# Side-chain swaps in a minibinder against an HxlR family regulator

The target was an HxlR family transcriptional regulator from Pseudomonadota: MTAGQKCPVETTVDVTGGKWKPMIIYRLLDGPRRFGELRRLVGDPSQRSLTMQLRELEADGIVDREVFAEVPPRVEYSLTPFGQTLAPVLIAMRDWGIAFQKRRSQSEACLR

The starting binder was a helical miniprotein of 91 residues: NNHASLRIKQAFAEWLEEQMKDPEVAEAFGDEGARKLALFIRLIKRLAKRLAEIAAEGASEEALEAAEKTDLELEVPFLELLDMWDEYEAR

Here is the predicted structure of the unmutated complex.
Amino acid sequence: MTAGQKCPVETTVDVTGGKWKPMIIYRLLDGPRRFGELRRLVGDPSQRSLTMQLRELEADGIVDREVFAEVPPRVEYSLTPFGQTLAPVLIAMRDWGIAFQKRRSQSEACLR
Amino acid sequence: NNHASLRIKQAFAEWLEEQMKDPEVAEAFGDEGARKLALFIRLIKRLAKRLAEIAAEGASEEALEAAEKTDLELEVPFLELLDMWDEYEAR
Repeated sequence: MTAGQKCPVETTVDVTGGKWKPMIIYRLLDGPRRFGELRRLVGDPSQRSLTMQLRELEADGIVDREVFAEVPPRVEYSLTPFGQTLAPVLIAMRDWGIAFQKRRSQSEACLR
Repeated sequence: NNHASLRIKQAFAEWLEEQMKDPEVAEAFGDEGARKLALFIRLIKRLAKRLAEIAAEGASEEALEAAEKTDLELEVPFLELLDMWDEYEAR
């Protein structure tokens, strides 16, 4: 690591980490989502919180926001081509989580 | 840009006000929907005023920051009202 440069793992965590961002990215892997749909899929964050999270992901070049100028307007969120490269990262996190949940359930059953 | 985005939101607000004259739409949106629309309209007017002041007086750093803050505040009721309409229309 050179001076003034972060470890790449830390960079990934800064961009994709936190309570909501991993699930937002995960739910966009399958295609564009409208705001209300996305909010429900990620576990109902406050509207303000989700708006801020999406703005940050947009600023980092991970999420794209498209506004179709019809009335009423249609606003869709999707992953950028670069954001889509996070798919294997999110899938690996899911797979590890599944294994951990199974391990925890087996340990809990043994204690009974 | 801010001006193009504002025109879209203005058109939506005016259109939704017209839709709310229908008692069925007004009932579906309820008091909460009416309050969100009122807030949305107030923030649209505030942003329009701030952009007009920038056009007349020039773009100071403070004026641009104030407009950006108001634009961010506006986004929340905008997306909320769009989602409420989508749910109404899906009925």

The site on the target had a largely nonpolar patch, formed by strand residues V67 and V75 and the loop carrying A69, V71, P72 and P73. Alongside it lay a mostly helical surface with F35, G36, Q47, T51 and M52, while R34, R40, R48, R55 and R65 supplied plenty of positive charge. Binder helix 1 faced the nonpolar loop, and binder helix 4 reached across both regions.

All structures here were predicted, and each outcome came from comparing computed scores for the modelled interfaces, with nothing measured. Each design made one swap in the parent sequence, meaning the best one up to that point.

## 1. L82H

Binder L82, in helix 4, rested against target P73. Swapping it for histidine gave a large predicted loss.

The histidine still touched P73, hydrogen-bonded to its backbone and reached target V75. Farther away, however, binder D71 and E75 both lost their salt bridges to target R55. The polar ring may have shifted how the helix sat, at a cost the added contacts could not cover.

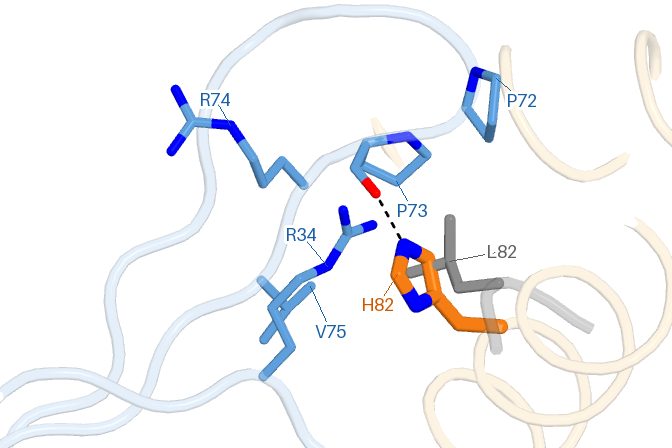
L82H beside target P72, P73 and V75, with the old side chain in gray, the new one in orange and target residues in blue. Throughout, dashed lines are the polar contacts of just the one model drawn; the text counts only contacts that most of the models share.

## 2. F12L

In binder helix 1, F12 lay against target P72 and P73. A leucine here was predicted to be neutral, so the parent sequence stayed as it was.

Leucine touched both prolines too, suggesting that an aliphatic side chain could cover this spot about as well as an aromatic ring.

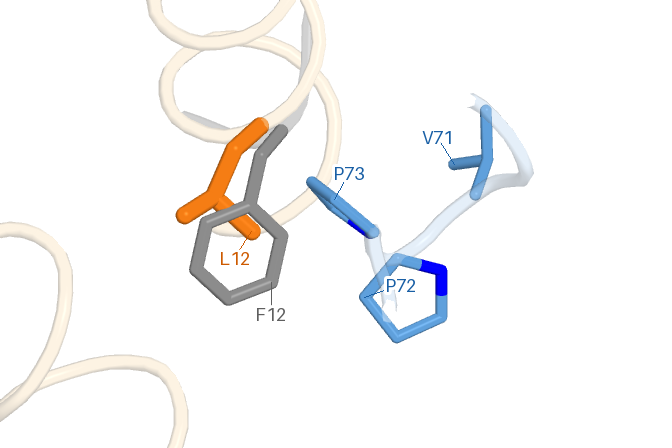
F12L next to target V71, P72 and P73.

## 3. E75K

This swap reversed the charge of binder E75, a helix 4 residue that touched target T51 and formed salt bridges with R55 and R65. Predicted affinity fell sharply.

The binder could not be placed reliably on the target, so there were no new contacts to interpret. The likely cause was repulsion, with a positive side chain now occupying a position that had paired with two arginines.

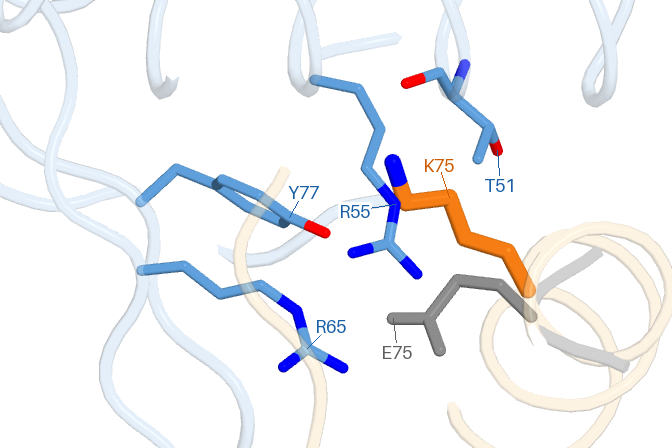
E75K laid onto the parent's pose, with target T51, R55, R65 and Y77.

## 4. E87Q

Near the end of binder helix 4, E87 made a salt bridge with target R40. Replacing it with glutamine produced a predicted gain, and this design became the parent sequence.

Q87 only grazed R40, and binder E75 also lost its bridge to target R55, so the contacts did not explain the gain. Since binder D83 already paired with R40, a second acid there may have been dispensable.

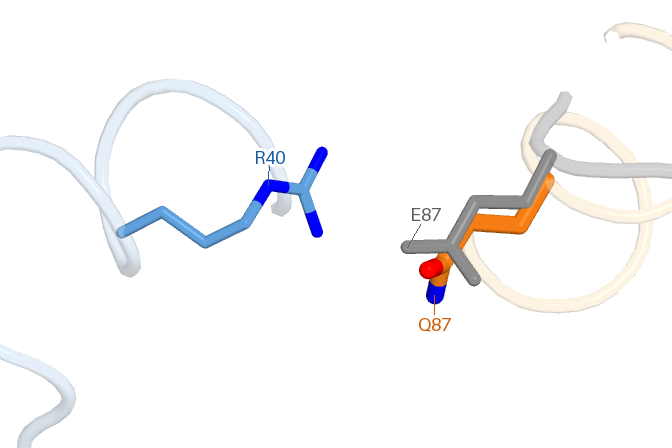
E87Q near target R40.

## 5. W85L

Binder W85, also in helix 4, leaned on target P72. With leucine in its place, the design was inferior by the score and was dropped.

Leucine still reached the proline, but other contacts disappeared along the helix, between binder D71, L72 and V76 and target R55, M52 and Q47, respectively. The bulky indole may have helped position the helix as a whole.

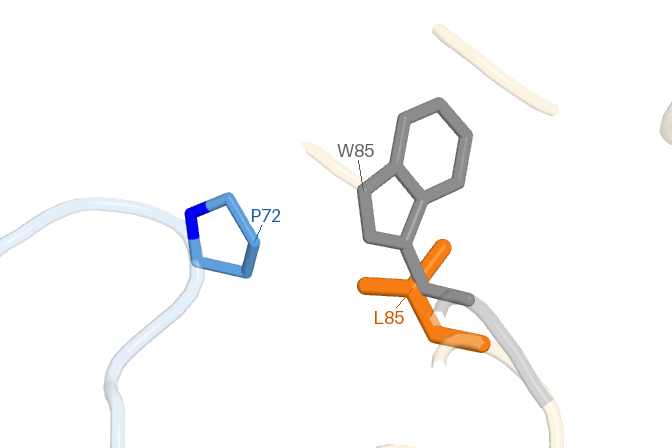
W85L alongside target P72.

## 6. S5E

Binder S5, early in helix 1, had no consistent contact with the target. Predicted affinity rose when it became glutamate, and S5E joined E87Q in the parent sequence.

E5 formed a salt bridge with target R65. Glutamate is longer than serine and negatively charged, which probably let an idle position take advantage of the basic surface nearby.

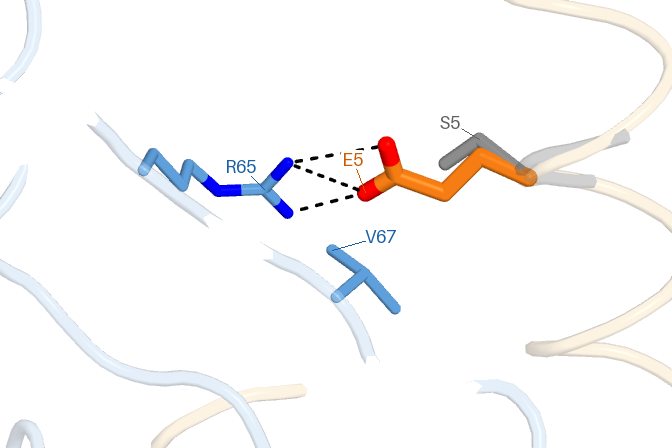
S5E with target R65 and V67.

## 7. D83H

In binder helix 4, D83 sat against target G36 and paired with R40. Histidine at this position was predicted to be strongly deleterious.

H83 touched target Q47 instead of either former partner, while binder V76 lost its contact with Q47 and binder E80 lost its hydrogen bond to it. With E87Q already in place, the swap removed the remaining salt bridge to R40, and the larger ring probably disturbed its neighbours as well.

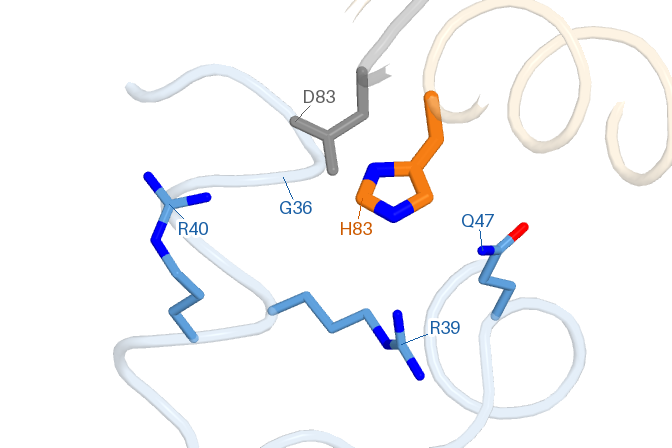
D83H among target G36, R39, R40 and Q47.

## 8. E80Q

Binder E80, midway along the contact face of helix 4, touched target Q47 and hydrogen-bonded to it. Changing the acid to its amide left predicted affinity about the same, and the swap was not kept.

Q80 stayed against Q47 without the hydrogen bond. Neither that bond nor the charge seemed to contribute much.

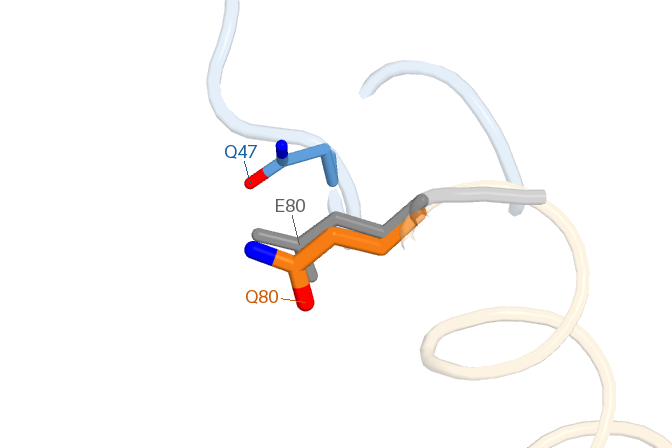
E80Q beside target Q47.

## 9. K9R

Binder K9, in helix 1, held a positive charge close to target R65. The arginine version was level with the parent sequence by the score, so lysine stayed.

R9 lay near both R55 and R65 of the target. The swap preserved the charge, and any extra repulsion was apparently too small to matter.

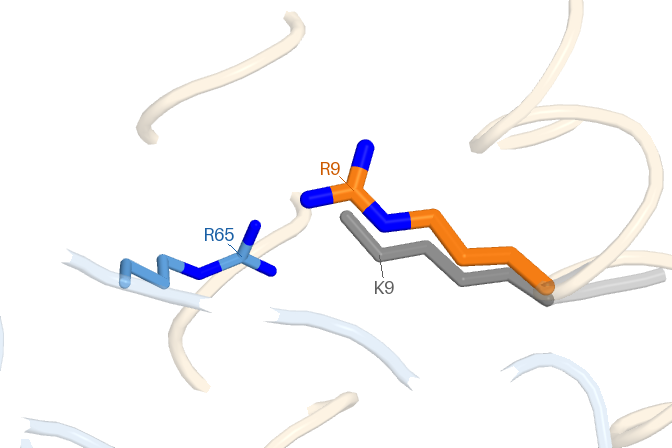
K9R near target R65.

## 10. F12P

Here proline replaced binder F12, the helix 1 residue covering target P72 and P73. The result was a predicted loss.

P12 touched only P73, and binder I8 came away from target A69 and P73. Proline lacks the backbone NH needed for a helical hydrogen bond. Given that leucine was tolerated, local distortion of the helix was a likelier cause than the missing aromatic ring.

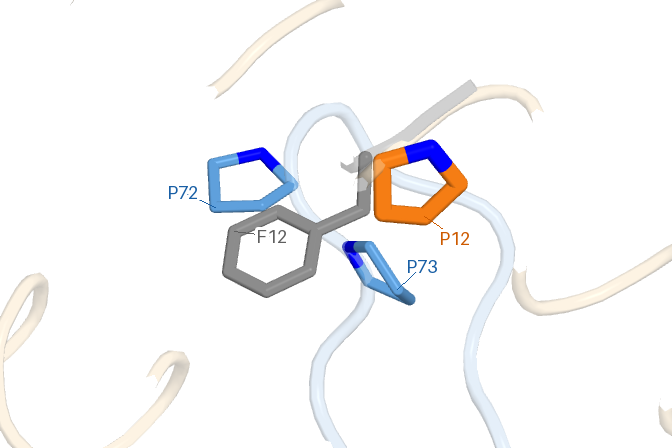
F12P facing target P72 and P73.

## 11. L72D

Binder L72, in helix 4, nestled against target M52 and R55. Aspartate here made no appreciable difference to predicted affinity and was not carried forward.

D72 gave up M52 but engaged R55 through a salt bridge and a backbone hydrogen bond, while binder D71 lost its own bridge to that arginine. It looked like an even trade, with the new acid largely taking over a neighbour's partner.

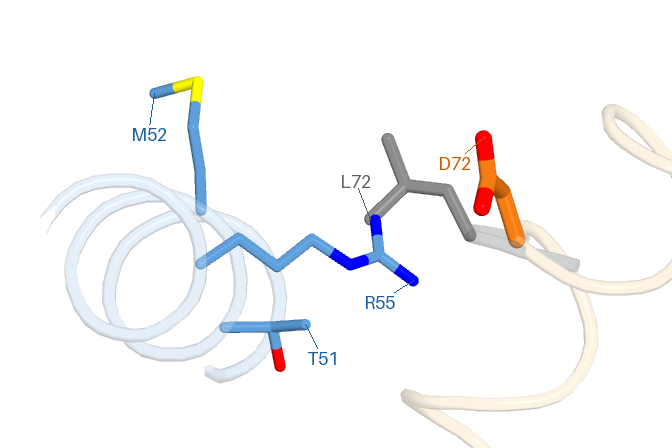
L72D with target T51, M52 and R55.

## 12. W15Q

In binder helix 1, W15 covered V71 and P72 of the target loop. Predicted affinity was lower with glutamine.

Q15 touched the same residues, so the list of partners alone did not account for the drop. A smaller, polar amide presumably buried this nonpolar surface less effectively than the broad face of tryptophan.

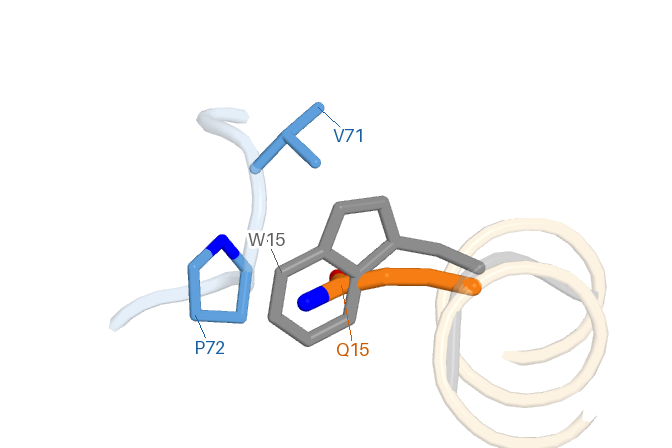
W15Q against target V71 and P72.

## 13. F12M

This design put methionine at binder F12, whose ring contacted target P72 and P73. It brought neither a predicted gain nor a loss, and phenylalanine was retained.

M12 touched only P73, just as proline had, but binder I8 kept its contacts. That supported the idea that the F12P penalty came from the helix backbone more than from losing target P72.

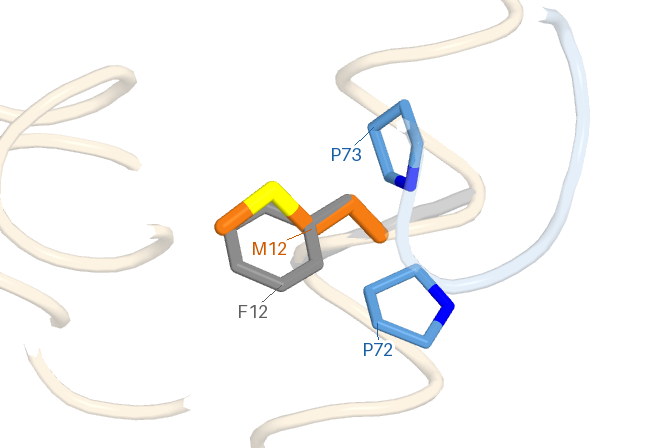
F12M next to target P72 and P73.

## 14. F78I

Binder F78 reached from helix 4 to target P73 and V75. Swapping it for isoleucine made the design far inferior by the score.

I78 had no lasting contact with the target. Binder I8 also lost target V67, and binder D71 lost its bridge to target R55. Hydrophobicity alone seemed insufficient, as the shorter, branched side chain probably could not fill the space the ring had occupied.

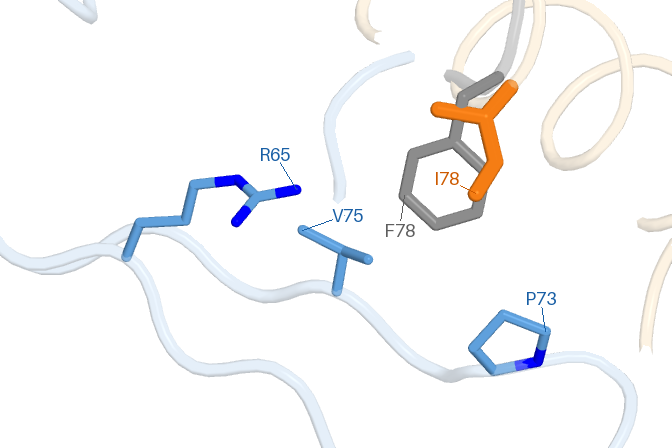
F78I with target R65, P73 and V75.

## 15. E75Q

In the parent sequence at this stage, binder E75 touched target T51 and was again modelled bridging both R55 and R65. Neutralizing it to glutamine was predicted to be deleterious.

Q75 made only a hydrogen bond to R65, and binder E80 lost its hydrogen bond to target Q47. Glutamine has nearly the shape of glutamate, so charge was the likely difference. That also fitted the larger loss seen earlier with lysine.

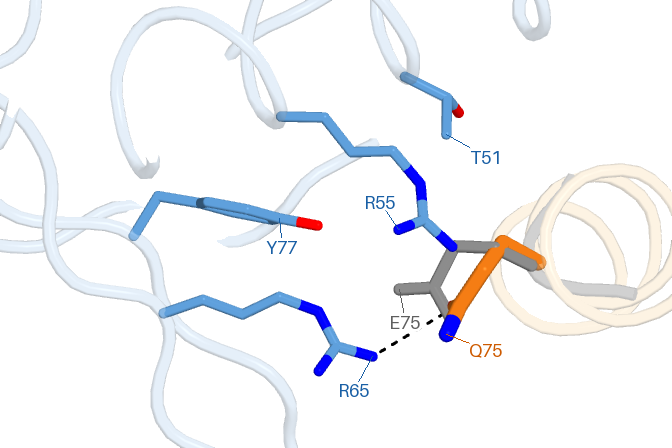
E75Q among target T51, R55, R65 and Y77.

## 16. L72F

Phenylalanine replaced binder L72, which had lain against target M52 and R55. Predicted affinity was higher, and the swap entered the parent sequence alongside S5E and E87Q.

F72 kept both partners and added target R48 and T51. Binder D71 gained a backbone hydrogen bond to R55, although binder W85 slipped off target P72. The ring probably helped by covering more of the target helix, where even arginines offer nonpolar surface along their stems.

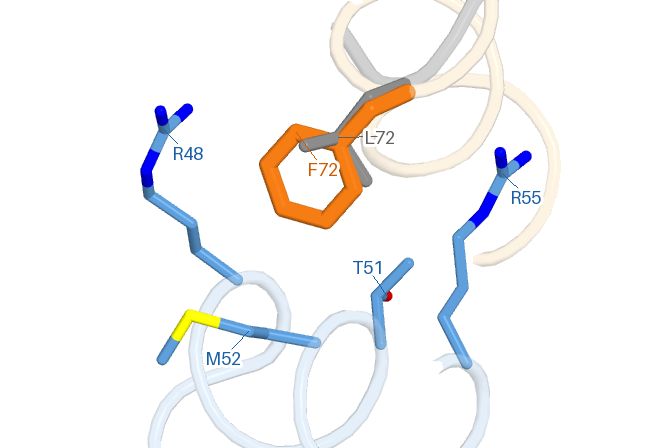
L72F against target R48, T51, M52 and R55.

## 17. K9Q

Glutamine removed the positive charge that binder K9 held near target R65. The swap was predicted to be neutral and was not adopted.

Q9 had no regular partner on the target, and binder W85 returned to target P72. Together with K9R, this suggested that the nearby like charges cost little, perhaps because flexible, exposed side chains can avoid each other.

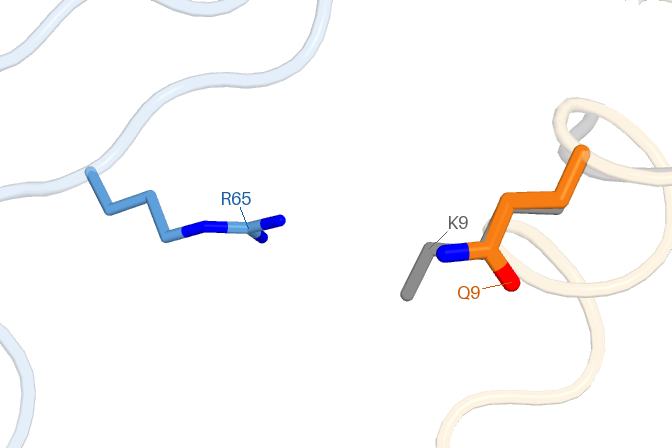
K9Q beside target R65.

## 18. D86E

Binder D86, late in helix 4, formed a salt bridge with target R34. Predicted affinity held steady when it was lengthened to glutamate, so aspartate remained.

E86 made the same bridge, and binder W85 regained target P72. The long arginine side chain could probably accommodate either acid.

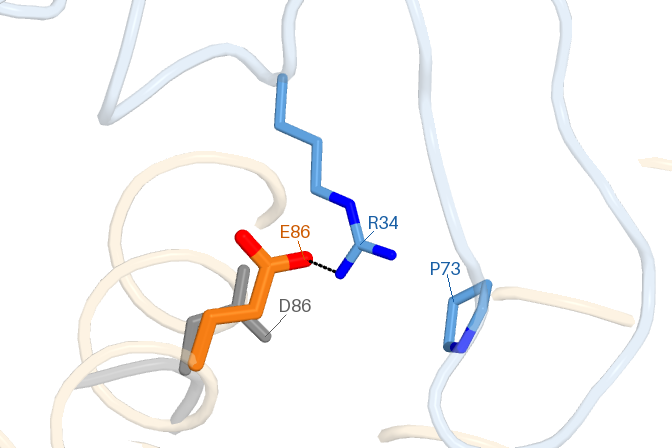
D86E with target R34 and P73.

## 19. I8L

In binder helix 1, I8 fitted against target V67, A69 and P73. Its isomer leucine was about equal by the score, leaving the parent sequence unchanged.

L8 kept A69 and P73 but lost V67, while binder W85 again touched target P72. This position appeared to tolerate a modest change in nonpolar shape.

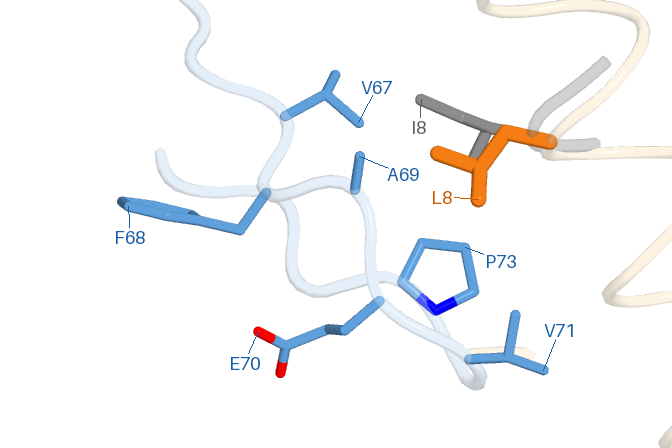
I8L beside target V67, A69, V71 and P73.

## The best design and what the target wanted

The best design overall carried S5E, L72F and E87Q: NNHAELRIKQAFAEWLEEQMKDPEVAEAFGDEGARKLALFIRLIKRLAKRLAEIAAEGASEEALEAAEKTDFELEVPFLELLDMWDQYEAR

Its predicted affinity was far higher than that of the starting binder, and its interface was modelled with confidence.

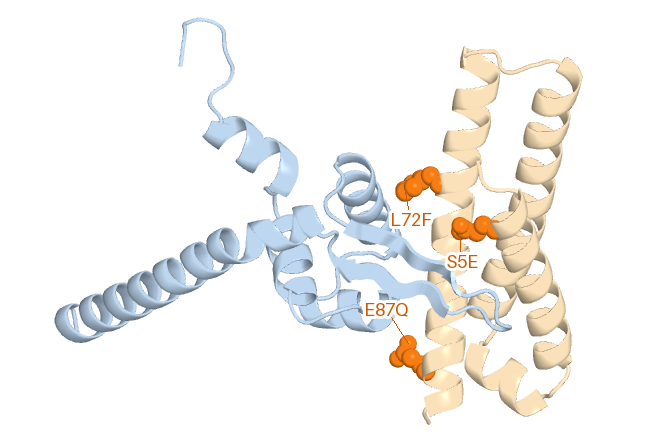
The final complex, with the target in pale blue, the binder in pale orange and the side chains from S5E, L72F and E87Q as orange spheres.

The predictions favored acids placed to meet particular target arginines: binder E75 by R55 and R65, binder D83 at R40, and binder E5 at R65. Either acid served at binder position 86, opposite target R34. More negative charge was not always better, since glutamine matched glutamate at binder position 80 and was preferred at 87.

They also favored broad nonpolar cover for the target's V71 to V75 stretch, supplied by binder W15, F78, L82 and W85, and a phenylalanine at binder position 72 against the target helix. Other binder positions were more forgiving: 8 accepted leucine, 12 accepted leucine or methionine, and 9 accepted arginine or glutamine.

By these predictions, the changes to avoid in the binder were neutralizing or reversing the charge at 75, histidine at 82 or 83, proline at 12, and trading the aromatic rings at 15, 78 or 85 for the smaller side chains tried here.